# A nanobody against the helix and strand edge of an Amphi-Trp protein

The surface covered by this nanobody centered on a helix rich in charged side chains, flanked by a loop and the edge of a β-sheet. It belonged to an Amphi-Trp domain-containing protein from Halobacteria.

Target sequence: MPEEQLFKTEEQSPRAEIARALRDAADQIDSGHVTLASDTAEQRVTVPEQPRFEVELERLTDSDSGEQRYELEYEIRWTQ

Starting nanobody: QVQLQESGGGLVQAGGSLRLSCAASGTISRFGSLGWYRQAPGKERELVAGIYSSGRTEYADSVKSRFTISRDNAKNTVYLQMNSLKPEDTAVYYCAASSAATPSPAYWGQGTQVTVSS

The two are predicted to dock like this:
């Protein structure tokens, strides 16, 4: 099944700014209506009453350098 | 194009009050968080007060109880009421908009100078 990317942002931000963004997201999720906005795009999303919530922490190790990279993911999933 | 416009800055004596306004054009709901930031010479820009789409507010410790942020959604305007002003409040004050998807604010106003004389 092909993936269609409807919205994406990526930036390096201070931890405090990320926390503030997540608090805003939490308020929106609670209302059931999330607006994803950037300087170039906007997507409005309705989150159902009982979505699936998944949390994942991964560590990726570069085989050449031994460098370790971490990814923390909070995912909300549902079907329509 | 200019999406955020500040007004209300100026010179005031210590202990005085000022009210800043930030008029937003376009769809303010596109960016759920609105806030006031300030930058004094030689210092980094800092969040002073923020208001979320929910109406939840937050304040820097240095201005708590003296400053009040509020929003009038019908006018697409955010206000900062600044009471009991101190010389250390002297700075350029900026209005900014951000969203949960863009933690760093996406739009900034041009800034308004606030000068508090002793």
């Amino acid at each position: 099944m092909p993936e269609e990317q409807l919205f994406k942002t990526e930036e390096q931000s201070p931890r405090a700014e990320i926390a503030r963004a997540l608090r805003d997201a939490a308020d929106q999720i609670d209302s059931g209506h999330v607006t994803l906005a950037s300087d170039t795009a906007e997507q409005r999303v309705t989150v159902p009453e009982q979505p699936r919530f998944e949390v994942e922490l991964e560590r990726l190790t570069d085989s050449d350098s031994g460098e370790q990279r971490y990814e923390l993911e909070y995912e909300i999933r549902w079907t329509q | 194009q200019v999406q955020l416009q500040e007004s209300g800055g100026g010179l005031v004596q210590a202990g005085g009050s000022l009210r800043l306004s930030c008029a937003a054009s376009g769809t303010i709901s596109r960016f759920g968080s609105l806030g006031w930031y300030r930058q004094a010479p030689g210092k980094e820009r800092e969040l002073v007060a923020g208001i979320y789409s929910s109406g939840r507010t937050e304040y820097a410790d240095s201005v708590k109880s003296r400053f009040t942020i509020s929003r009038d959604n019908a006018k697409n305007t955010v206000y900062l009421q600044m009471n009991s002003l101190k010389p250390e409040d002297t700075a350029v004050y900026y209005c900014a908009a951000s969203s949960a998807a863009t933690p760093s604010p996406a739009y900034w106003g041009q800034g308004t100078q606030v000068t508090v004389s002793s």

All structures and binding outcomes here were computed, and none was measured. Numbering runs sequentially along each chain, without an antibody scheme. Each candidate was made from, and compared with, the parent sequence, meaning the best design up to that point.

At the start, the binder's CDR2 loop faced Arg20, Arg23 and Asp27 on the target helix. CDR1 reached the strand edge, and CDR3 lay across loop, helix and strand.

## CDR3 between loop and strand

Thr102Leu + Pro103Leu gave a predicted loss of affinity. The threonine had rested against target Thr9 and Ser38, and the proline against Glu11, Glu17, Ile18 and Ala21. The candidate could not be placed reliably, so neither leucine could be singled out.

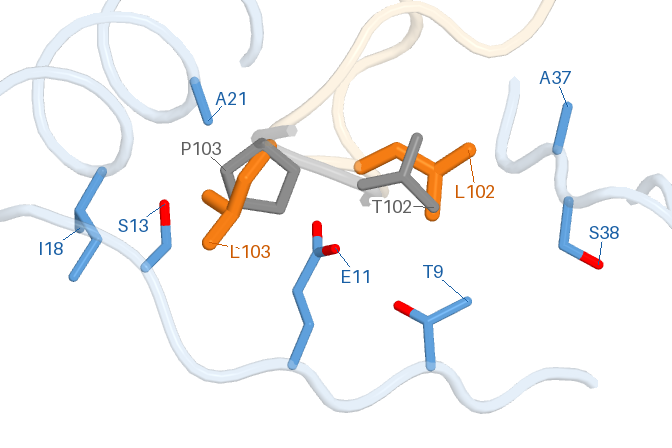
Thr102Leu + Pro103Leu, with old side chains in gray, new ones in orange and target residues, including Thr9, Ile18 and Ser38, in blue. The close-ups each come from a single predicted structure, whose polar contacts are dashed; some don't hold up in repeat predictions, and the text doesn't count them.

With Ser99Phe + Thr102Ile, predicted affinity increased. Phe99 traded the serine's hydrogen bond to the target's Ala37 backbone for broader contact along Ala37, Ser38 and Asp39, while Ile102 kept the threonine's partners. Burying more nonpolar surface may have outweighed the lost bond. Both substitutions entered the parent sequence.

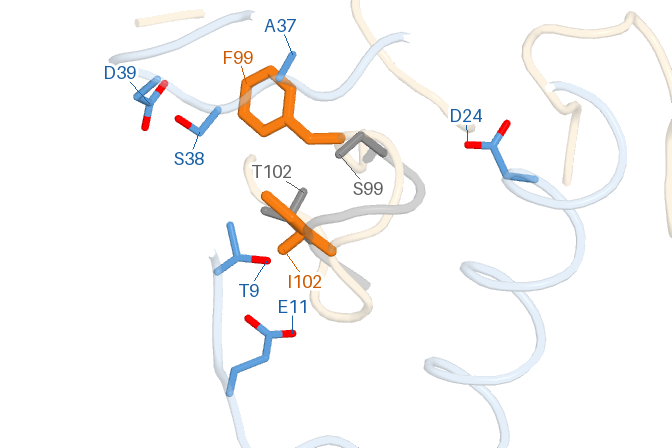
Ser99Phe + Thr102Ile beside target Thr9, Ala37, Ser38 and Asp39.

Gly32Ser + Pro103Ile was expected to reduce affinity sharply. Binder Gly32 had only grazed target Asp24, whereas Pro103 had nestled where the target's loop met its helix. No dependable complex emerged; crowding at 32 and the loss of proline's rigidity were both plausible causes.

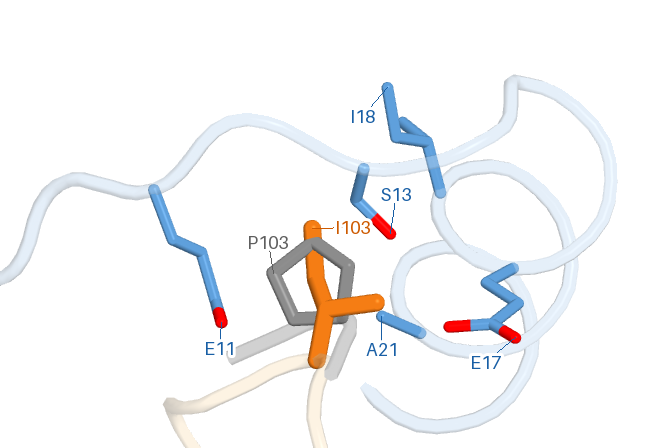
Pro103Ile among target Glu11, Ser13, Glu17 and Ile18.

## Acidic side chains across the site

Ser53Asn + Phe99Asp brought a large predicted loss. Binder Ser53 had hydrogen-bonded to target Asp24, and Phe99 had covered the strand edge. The new arrangement was uncertain, but an aspartate at 99 would replace a broad ring with a negative charge near target Asp39.

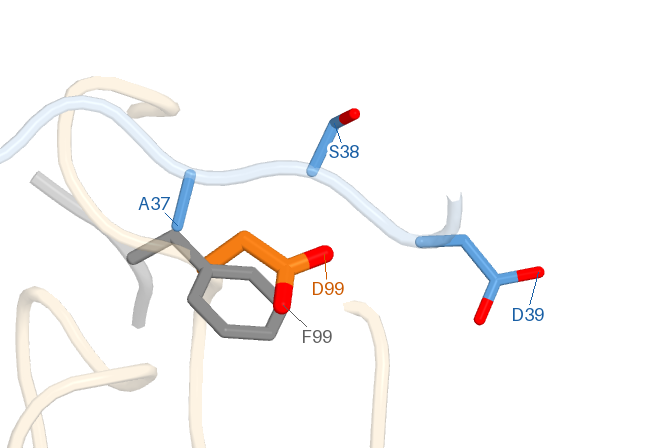
Phe99Asp next to target Ala37, Ser38 and Asp39.

Predicted affinity decreased with Gly50His + Ser104Arg. His50 gained a hydrogen bond to target Arg20, where glycine had no steady contact, and Arg104 formed a salt bridge to target Glu11. These contacts looked favorable and did not explain the result, although the serine's backbone and side-chain hydrogen bonds to Glu11 were gone.

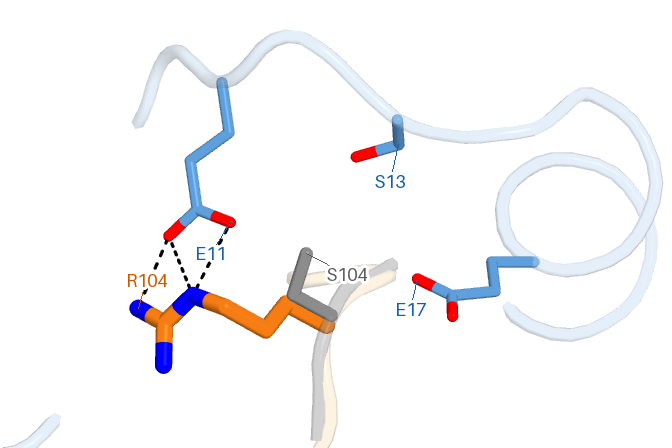
Ser104Arg with target Glu11, Ser13 and Glu17.

Arg56Glu alone caused a steep predicted loss. The arginine had formed a salt bridge with target Asp27, despite lying near the positive Arg23. The glutamate version had no trustworthy placement, but reversing the charge probably turned attraction to Asp27 into repulsion.

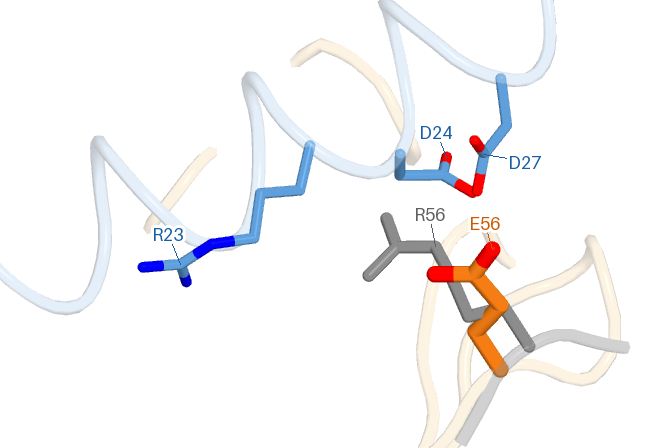
Arg56Glu facing target Arg23, Asp24 and Asp27.

Ser33Leu + Tyr107Arg was expected to enhance affinity, and the pair was carried forward. Leu33 reached target Arg20, which the serine had not, and binder Tyr52 now leaned on that arginine too. Arg107 replaced a hydrogen bond to target Asp39 with a salt bridge. Either the added packing or the charge pairing could have supplied the benefit.

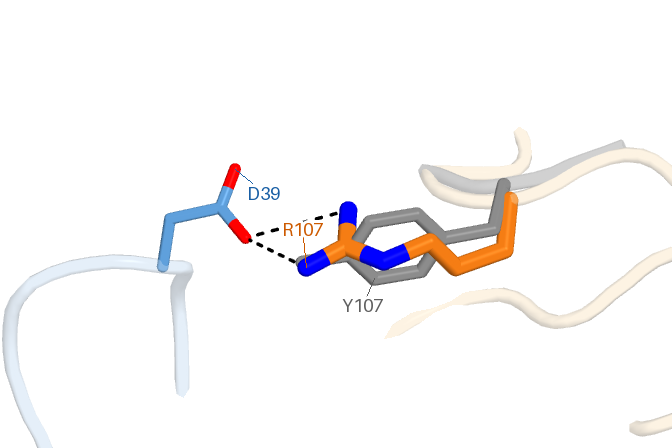
Tyr107Arg beside target Asp39.

## The middle of the helix

For Tyr52Asp + Ile102Asn, predicted affinity fell greatly. Tyr52 had spread over target Arg20, Arg23 and Asp24 and hydrogen-bonded to Arg23, while Ile102 had touched Thr9 and Ser38. Both substitutions removed nonpolar surface, though without a reliable structure their effects could not be traced.

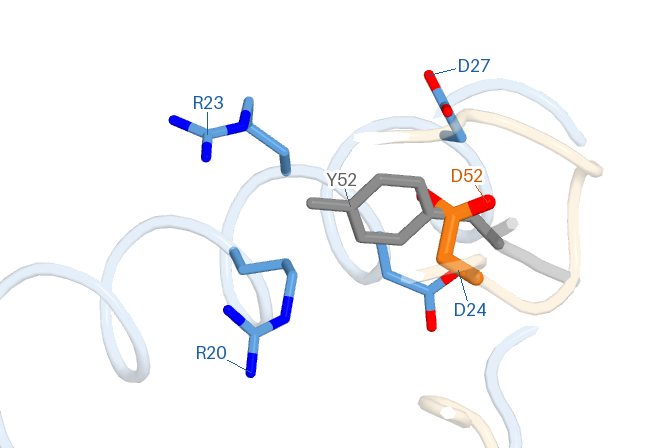
Tyr52Asp against target Arg20, Arg23, Asp24 and Asp27.

Gly32Asn + Ser53Thr produced a large predicted loss. Asn32 gained a hydrogen bond to target Asp24, but Thr53 lost the one serine had made there. Binder Tyr52 also let go of target Arg23, suggesting that the new bond came at the expense of the surrounding fit.

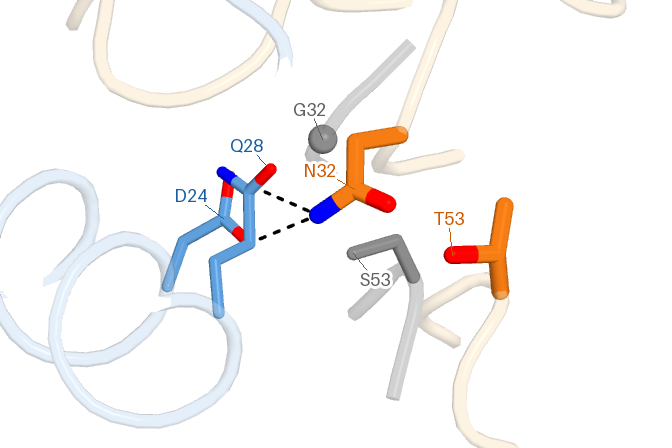
Gly32Asn + Ser53Thr near target Asp24 and Gln28.

Tyr52Pro was expected to reduce affinity severely. Proline still touched target Asp24 but reached neither Arg20 nor Arg23, and binder Ser53 lost its bond to Asp24. New contacts along the target strand did not compensate. The broad tyrosine ring seemed to suit the long arginine side chains much better.

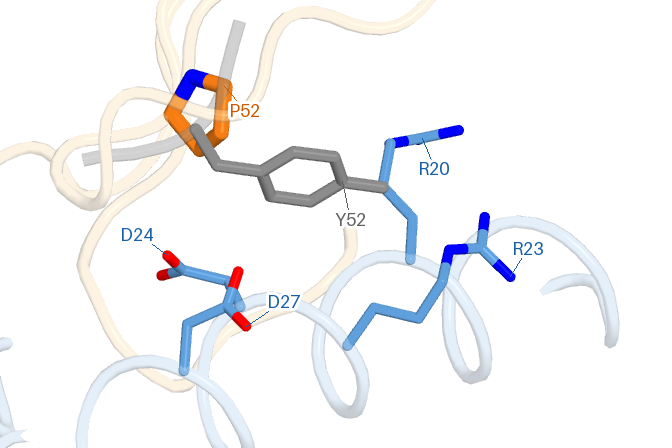
Tyr52Pro with target Arg20, Arg23 and Asp24.

A large predicted loss followed Arg56Asn + Pro105Lys. Asn56 held target Asp27 by a hydrogen bond in place of the salt bridge, and position 105 hardly met the target before or after. Binder Pro103 also slipped away from target Glu11 and Ser13, so the missing charge pair, a disturbed CDR3 or both may have mattered.

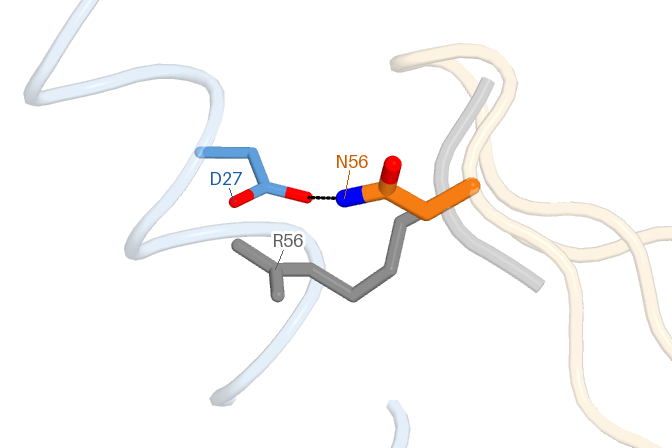
Arg56Asn opposite target Asp27.

Ser54Ala yielded a predicted gain and joined the parent sequence. Alanine stayed against target Asp27 without the serine's hydrogen bond, while binder Ser53 added a backbone bond to target Asp24. The hydroxyl may have been worth little, since polar groups must shed water to pair at an interface.

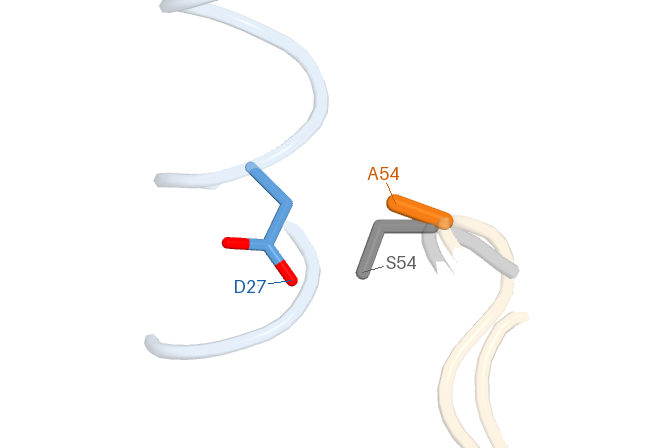
Ser54Ala alongside target Asp27.

## The flanking loop and strand edge

Ser104Asn lowered predicted affinity. The asparagine bonded to target Ser13 and the backbone of Gln12, abandoning the serine's bonds to Glu11. Binder Pro103 lost touch with Glu11 as well, and Ile102 with target Ser38. As with arginine here, a longer side chain apparently could not reproduce the serine's close fit.

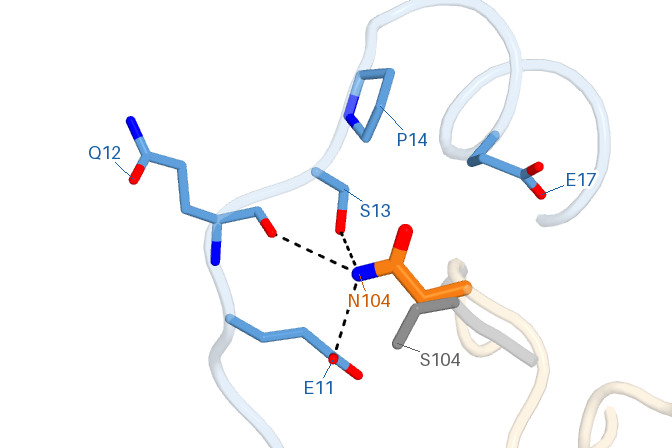
Ser104Asn by target Glu11, Gln12 and Ser13.

Arg30Lys + Ile102Phe led to a predicted loss. Arg30 had hydrogen-bonded to the target backbone at Ser38 and Ala41 and paired with Glu42, whereas Lys30 merely brushed Ala37. Phe102 kept the isoleucine's contacts and added target Phe7. Lysine lacks arginine's branched array of hydrogen-bond donors, a plausible cause, although it was not tested alone.

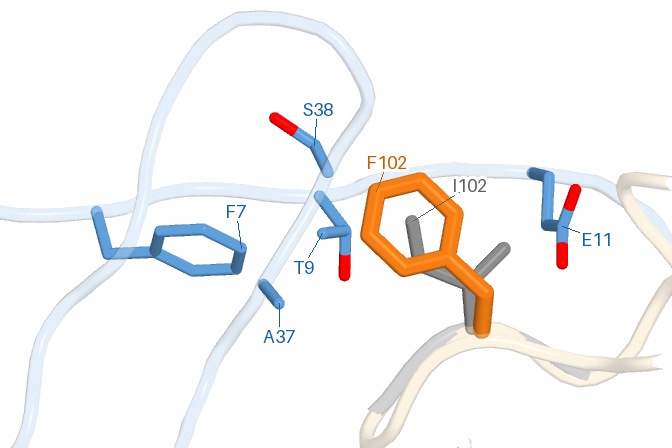
Ile102Phe amid target Phe7, Thr9 and Ser38.

## Around the target's Arg20, Arg23 and Asp24

With Tyr52Asp by itself, predicted affinity dropped steeply, and no convincing complex was obtained. The substitution was therefore damaging even without Ile102Asn. An acid near target Arg20 and Arg23 might look attractive, but charge apparently could not replace the ring's packing.

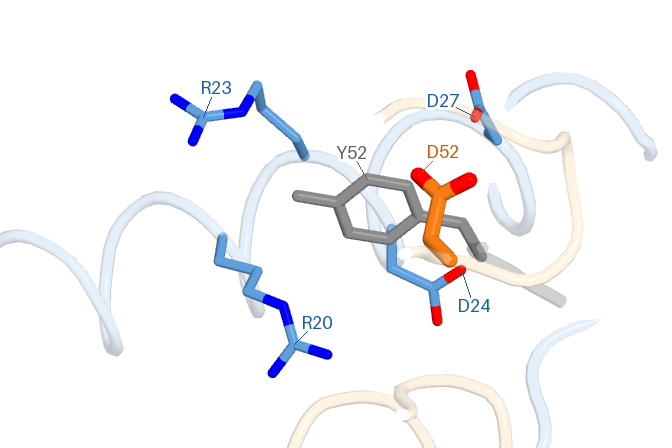
Tyr52Asp near target Arg20, Arg23, Asp24 and Asp27.

Gly32Asn alone gave a large predicted loss. The asparagine again bonded to target Asp24, but binder Leu33 lost contact with Arg20, and Tyr52 no longer packed against either arginine. Glycine probably left the room these neighbors needed to settle onto the helix.

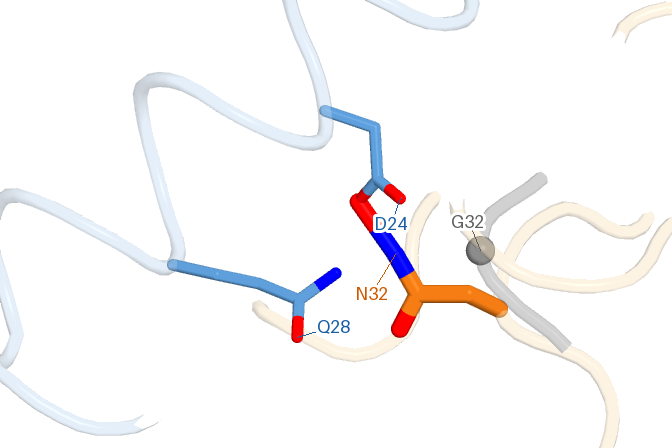
Gly32Asn beside target Asp24 and Gln28.

Tyr52Glu + Pro103Trp was expected to reduce affinity greatly. It removed the tyrosine from the target's arginines and put a bulky ring where proline had fitted against target Ile18 and Ala21. The binding geometry was unresolved, leaving each substitution's share unknown.

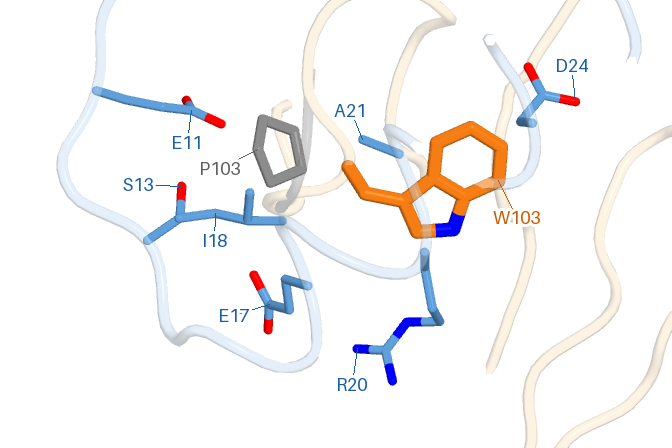
Pro103Trp among target Glu11, Glu17, Ile18 and Ala21.

## The whole interface

The best design carried Ser33Leu + Ser54Ala + Ser99Phe + Thr102Ile + Tyr107Arg. It showed a large predicted gain over the start, with an interface modelled at moderate confidence.

Final nanobody: QVQLQESGGGLVQAGGSLRLSCAASGTISRFGLLGWYRQAPGKERELVAGIYSAGRTEYADSVKSRFTISRDNAKNTVYLQMNSLKPEDTAVYYCAASFAAIPSPARWGQGTQVTVSS

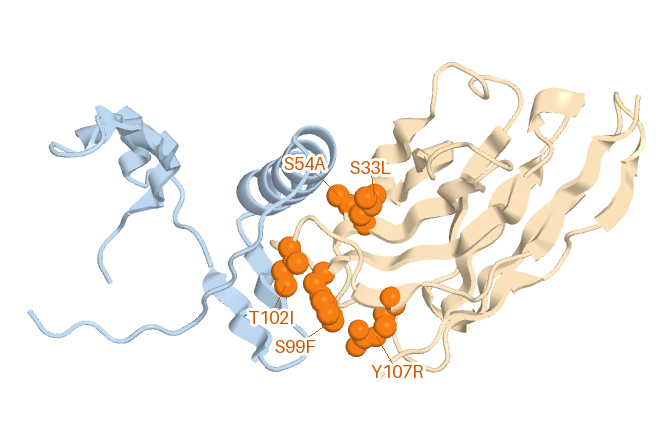
The final complex, with the target in pale blue, the binder in pale orange and side chains that differ from the start as orange spheres.

On the helix, the predictions favored packing against the target's arginines, chiefly through binder Tyr52, with Leu33 alongside. They preferred small binder residues nearby (Gly32, Ser53 and Ala54) and a positive Arg56 opposite target Asp27.

On the flanks, they favored nonpolar Phe99 and Ile102 along the strand edge, compact Pro103 against the helix, and Ser104 bonded to target Glu11. Binder Arg30 and Arg107 paired with target Glu42 and Asp39. Support for positions 30, 33, 53, 99, 102, 103 and 107 came only from paired substitutions, so those preferences were less certain.

The predictions argued against acids at binder positions 52 and 56, and possibly 99, against bulk at 32 and possibly 103, and against new hydrogen bonds bought by displacing neighbors that already packed well.